# Reviewing a minibinder against a peptidase C39 domain

A proline in a loop of the target, a bacterial peptidase C39 domain-containing protein, sat between two leucines and a lysine, within reach of all three helices of a 92-residue minibinder. All structures and binding effects described here were computed, not measured.

Target sequence: MREIKYIKQPTKYLCGQACVAMIANVPVDDVIQVMHNDKGTGKKDIAKALEHYGITQAKTMTKADNSTPLPSVCILKVLLPKYSHWILYYYGKYYDPEFGLMDELYGRARIQSYLELFIDE

Starting binder: MNLEELSLEELRRFFFERYFGPMPEEDRAETAARMIEYAKREYAGGVAIQPSPDYRLYSAEELRLLIRAFERWEEEFEEEIRNRRHGRHRRR

This is the structural model for those sequences.
């Protein structure tokens, strides 16, 4: 298990790019260029970037809720009051590009789904 | 803002623009349905609103109830974020 260097999203809307940047260990600007997208991201954008960096991922998002056991490494799609949000989950820690590194997810948010990642060193 | 003073069309525009307009289009309908289901369940007190990704199917009264539920969700989420920044979010 390697240590993930936390990356705060540079601006609003860049949470997906930041999650990829953290797991791929690259600058957020590199991810923006790979995706050709400097705004909000969908699963397709994230999958494209992960493939570019050689990171193995599940074929589809897995539906989940706040009680679902999570795999050791995944990118969470989480519902907040005004937007959906991407958070990197890595061995029990939540790397939220907007709000920081956390040991527990917000009680006032809902996990919608996750994209499992398969990380080899 | 007084939601009773808004027309049905104004309520639809307010609801959509405030809660769903910024998100990527590819999953917007499913995401909106999941957000509405969550807000209804947690913040609307069991009001009988049939969930739909098409917010245009809601009546004006349903939209007012949903908007109030989303506002309550927003207030509680912001309070949770504020408490975490001040070290008060920990559960016992």

That proline was the target's P81. Each trial applied one or two edits to the running best, initially the starting binder.

## The proline loop and its flanks

Trial 1 made W73V in binder helix 3, where tryptophan had rested against target L79, L80 and P81 and hydrogen-bonded to the R108 backbone. The edit was predicted to be strongly affinity-reducing and was dropped. The variant could not be placed reliably on the target, leaving its contacts unknown. Valine was probably too small to cover this patch, and its side chain offered no hydrogen bond.

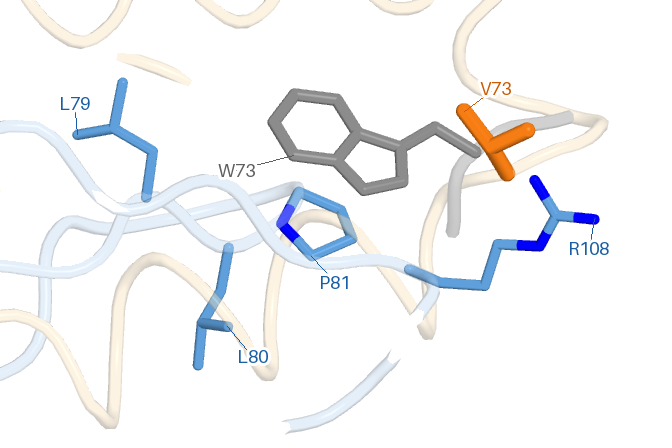
W73V laid onto the earlier pose beside target L79, L80, P81 and R108, with the old side chain gray, the new one orange and target residues blue. In every panel, a dashed line is a polar contact in that particular model; the text follows the consensus of the predictions, so the two can differ.

Trial 2 made M23E in a binder loop, where methionine had only grazed target S84. By prediction, this binder should bind more avidly than the running best, so M23E was carried forward. Glutamate settled against S84 and hydrogen-bonded to its side chain and backbone, although binder R34 lost a bond to the target's Q112 backbone. A carboxylate likely suited this polar spot better than a greasy side chain.

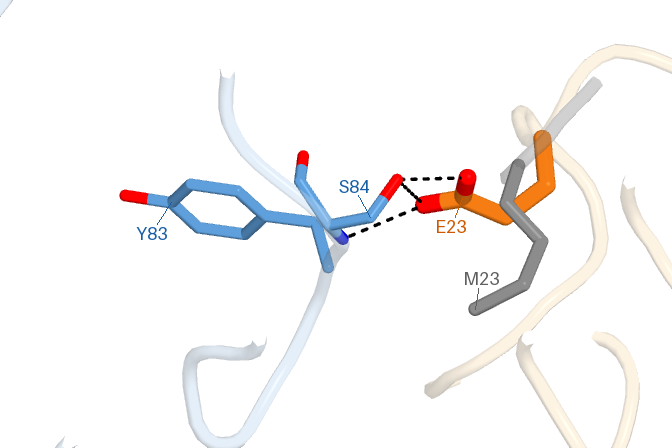
M23E beside target Y83 and S84.

Trial 3 combined F20L+M35K. Binder F20, in helix 1, had no consistent target contact, while M35, in helix 2, lay against target L79, P81 and Y83. The pair was expected to raise affinity and joined the running best. L20 likewise found no steady partner. K35 kept the packing against L79 and P81 and added hydrogen bonds to the L80 and P81 backbones. Lysine's amine probably satisfied carbonyls there, though this trial could not divide the credit between the edits.

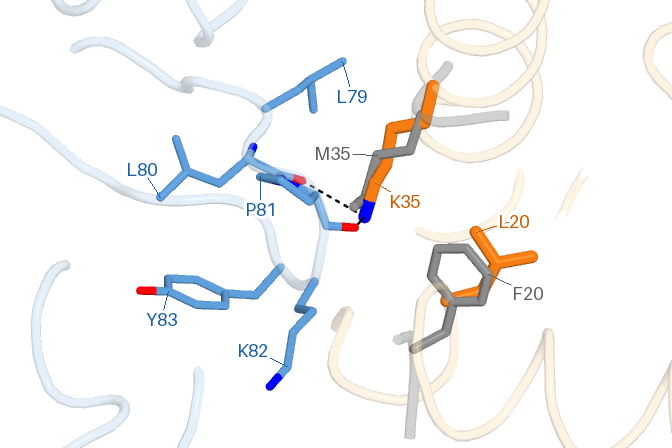
F20L+M35K with target L79, L80, P81, K82 and Y83.

Trial 4 made K35M+R84Q. Binder K35 held the contacts just described, and R84, in helix 3, bonded to the backbones of target E104 and L105 while leaning on Y106. The variant's predicted affinity sank below the running best, and neither edit was kept. M35 packed only against L79, and Q84 merely brushed target M102 and Y106. Binder E23 also exchanged its packing on target S84 for a salt bridge to K77. Both edited positions lost backbone hydrogen bonds, so either could have contributed.

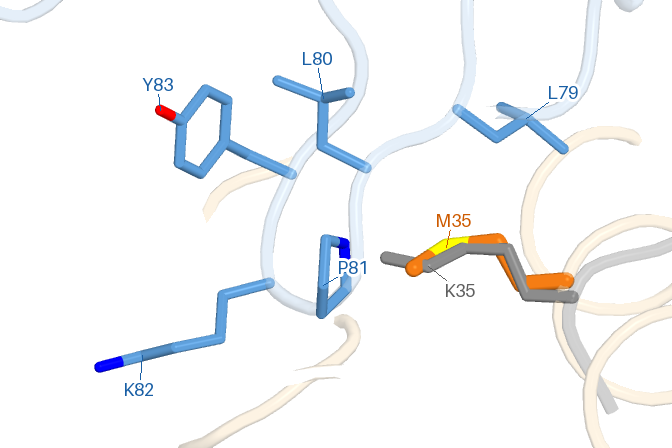
K35M beside target L79, L80, P81, K82 and Y83.

## The glycine-rich edge and the central patch

Trial 5 made P24D+E26Q. Binder P24, in the loop, had touched target T41. E26, in helix 2, had bonded to the target's K43 backbone, packed against K44 and sat near the like-charged D45. Grafting both edits onto the running best left its modelled grip about unchanged, and they were set aside. D24 skimmed target G42, while Q26 retained only the K44 contact. Relief of charge repulsion may have offset the lost contacts, or this edge may have contributed little.

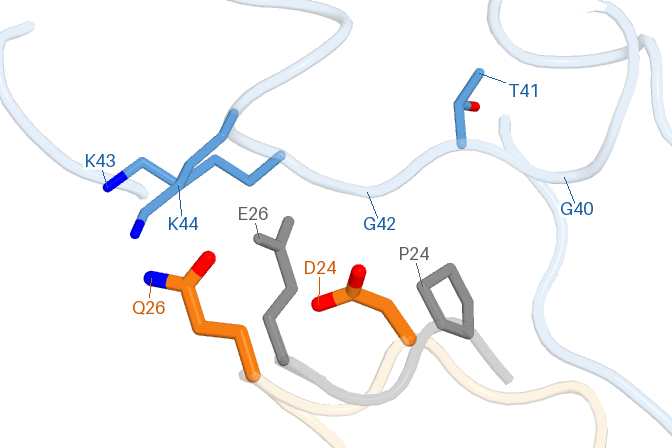
P24D+E26Q with target G40, T41, G42, K43 and K44.

Trial 6 made F77M in helix 3, where phenylalanine had nestled among target L80, P81, F99, Y106 and R108. The computed effect was affinity-neutral, and F77 stayed. Methionine still reached L80, Y106 and R108, but not P81 or F99, and binder P24 and E26 lost some edge contacts. A flexible hydrophobic side chain apparently filled enough of the space.

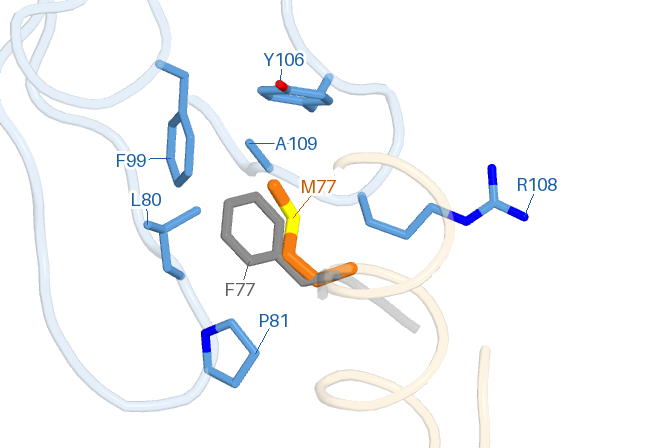
F77M among target L80, P81, F99, Y106 and R108.

Trial 7 made T31S+K35R in helix 2. Binder T31 had lightly touched target K77, L79, S84 and Q112, while K35 engaged L79 through P81. According to the prediction, this binder should bind about as avidly as the running best, which stood. S31 remained in faint contact with L79 and S84. R35 lay against target L79 and Y83 and bonded to the P81 backbone, suggesting that another long hydrogen-bond donor could do much of lysine's job.

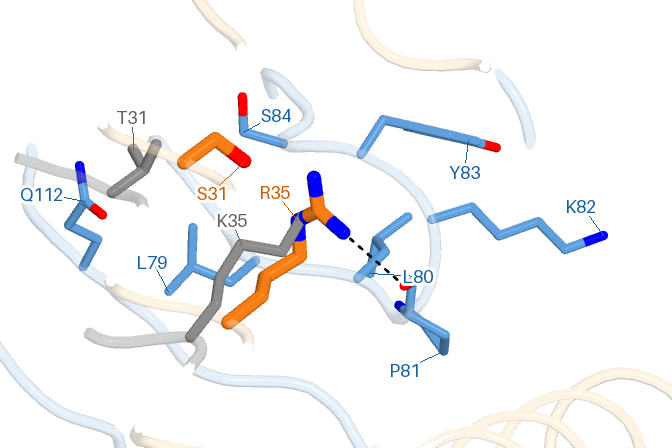
T31S+K35R with target L79, P81, Y83, S84 and Q112.

Trial 8 made E26H, replacing the binder glutamate beside target K43, K44 and D45. The edit was expected to leave affinity intact and was not adopted. Histidine only grazed target G42, and binder P24 came away from target T41. Shedding these contacts at no evident cost suggested that this edge bore little load.

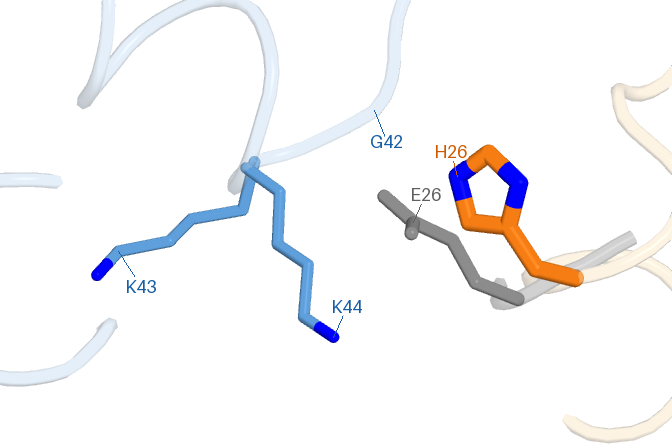
E26H near target G42, K43 and K44.

Trial 9 made P24V+E74D. Binder P24 had rested on target T41, and E74, in helix 3, had packed against target P81 and K82, forming a salt bridge with the lysine. The variant's predicted affinity stayed level with the running best, which was retained. V24 touched target G40 and T41, and D74 preserved the glutamate's contacts, although binder W73 lost touch with target L79. The shorter acid seemingly reached far enough.

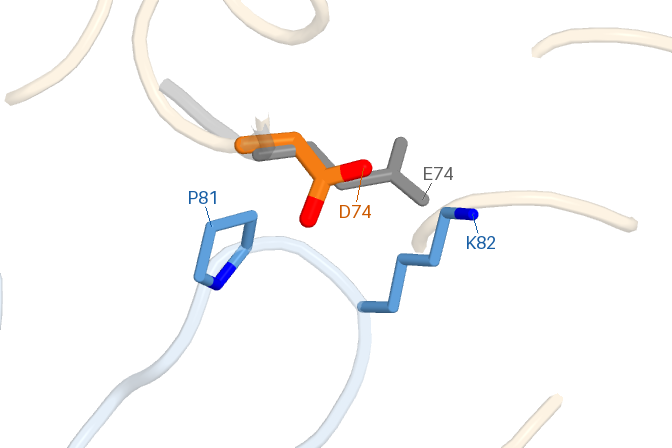
E74D beside target P81 and K82.

## The face of helix 2

Trial 10 made R34Y+K35L. In the running best, binder R34 lay against target Q112 and bonded to its backbone, while K35 bonded to the L80 and P81 backbones. Grafting in the pair left the modelled grip much the same, so it was not carried forward. Y34 packed against target R110 and Q112, and L35 against L79 alone. Binder E23 loosened its hold on target S84 while pairing with K77, and binder E74 lost its salt bridge. The edits could have been individually neutral or could have cancelled out.

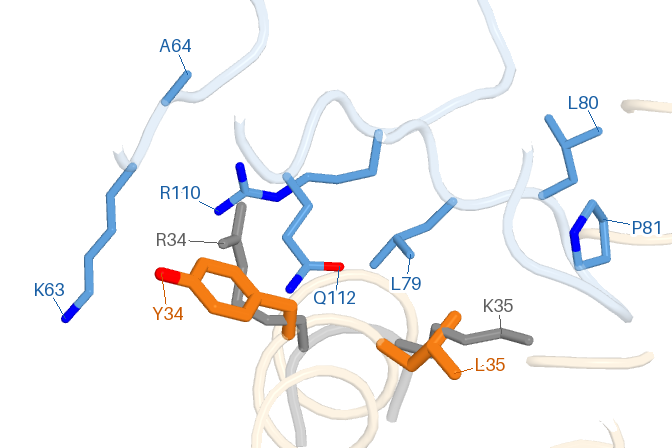
R34Y+K35L with target L79, L80, P81, R110 and Q112.

Trial 11 made E26R, reversing the charge of the binder residue that touched target K43 and K44 and sat close to D45. The prediction classed it as affinity-neutral, and E26 remained. Arginine formed a salt bridge with D45, while binder P24 shifted from target T41 to G40 and binder E23 lost its packing against target S84. Even a complementary charge gained nothing clear, again consistent with a weakly contributing edge.

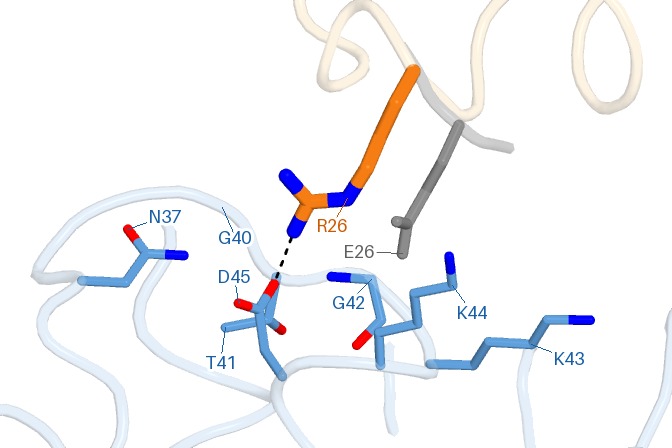
E26R near target G40, T41, K43, K44 and D45.

Trial 12 made R34Y alone, replacing the arginine that lay against target Q112. As modelled, this binder should bind more avidly than the running best, and it took over that place. Y34 spread across target L79, R110 and Q112, and binder Y38 gained contact with target A109, though binder E26 lost its backbone bond. An uncharged ring probably fitted between leucine and arginine better than another positive charge. Since trial 10 differed only by K35L, leucine there appeared to have erased the gain, supporting a role for K35's hydrogen bonds.

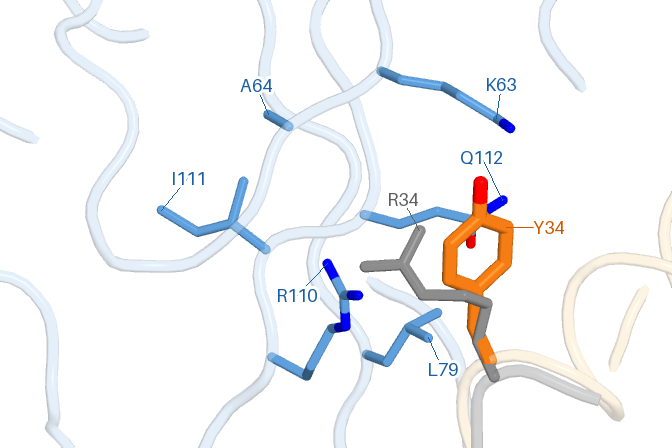
R34Y with target K63, A64, L79, R110, I111 and Q112.

## The rim and outer surface

Trial 13 made E4D near the binder's N-terminus, in a loop without lasting target contact. The edit was expected to leave affinity intact and was not kept. Aspartate found no partner either, presumably being too distant to matter.

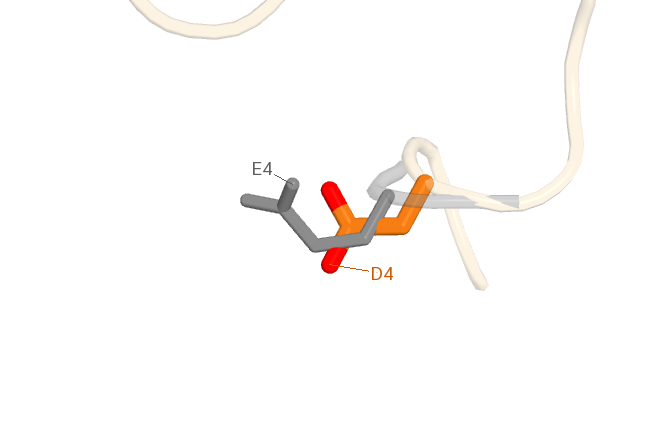
E4D, with no target residue close enough to be drawn.

Trial 14 made R84Q alone, removing the arginine that bonded to the target's E104 and L105 backbones and leaned on Y106. Computed affinity stayed level with the running best, so R84 remained. Glutamine only brushed target M102 and Y106, implying that those bonds were dispensable. This pointed to K35M as the likelier cause of the decline in trial 4, although the background now included Y34.

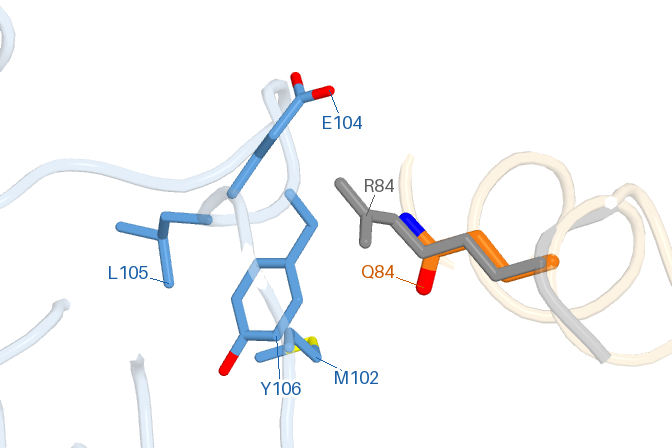
R84Q beside target M102, E104, L105 and Y106.

Trial 15 made Y43W in helix 2, where tyrosine had scarcely reached target R108. Grafting it onto the running best left the predicted grip unchanged, and it was set aside. The larger ring did pack against R108, but perhaps added little because helix 3 already engaged that residue.

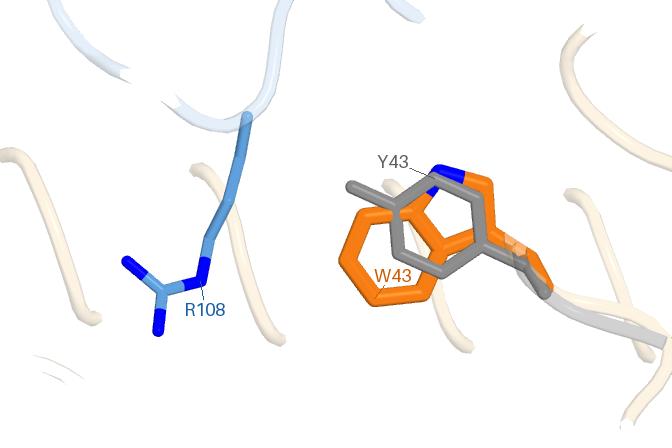
Y43W beside target R108.

Trial 16 made Y19H in helix 1, where tyrosine had covered target P81 and K82. The edit was computed to be affinity-neutral, and Y19 stayed. Histidine replaced that packing with a hydrogen bond to the P81 backbone, possibly an even exchange.

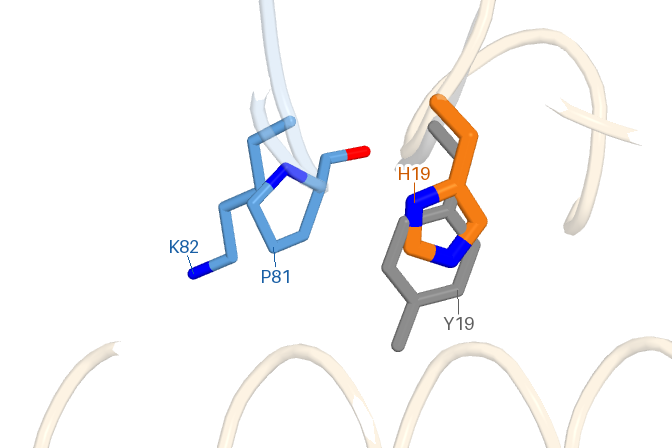
Y19H beside target P81 and K82.

Trial 17 made R84L, again replacing the arginine that met target E104, L105 and Y106. The binder was predicted to bind about as avidly as the running best, which stood. Leucine made only glancing contact with target F99 and M102, and binder Y38 lost its packing against target A109. As with glutamine, this position seemed tolerant.

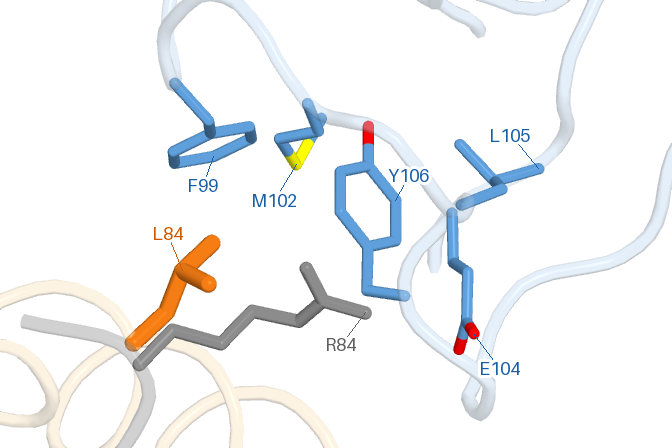
R84L near target F99, M102, E104, L105 and Y106.

## The whole interface

The overall best design came from trial 12 and carried F20L+M23E+R34Y+M35K. It was predicted to bind far better than the start, with a confidently modelled interface.

Final binder: MNLEELSLEELRRFFFERYLGPEPEEDRAETAAYKIEYAKREYAGGVAIQPSPDYRLYSAEELRLLIRAFERWEEEFEEEIRNRRHGRHRRR

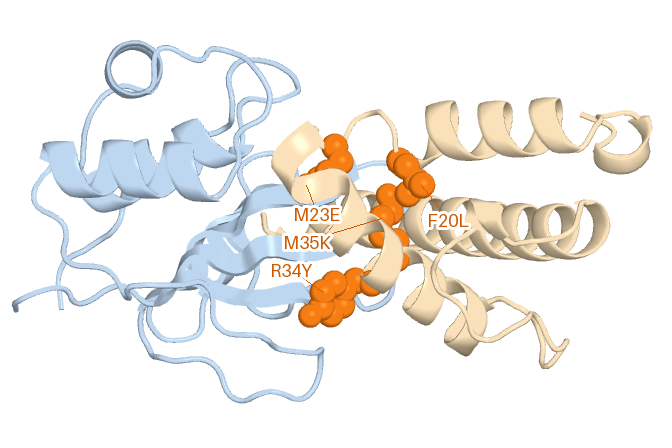
The final complex, with the target pale blue, the binder pale orange and side chains that differ from the start as orange spheres.

The predictions favored a binder built around target L79, L80 and P81. That meant a large ring at binder position 73, tyrosine at 34, and a long hydrogen-bond donor such as lysine at 35 to reach the target backbone. They also favored glutamate at binder position 23, which in the final model bonded to target S84 and paired with K77. Position 77 accepted either phenylalanine or methionine. Binder acids at 27, 74 and 76 complemented target K77, K82 and R108, although their charges were never removed, and F20L was never tested alone.

Edits at binder positions 4, 19, 24, 26, 43 and 84 brought no predicted gain. The changes to avoid were a small side chain such as valine at 73 and a purely hydrophobic one at 35.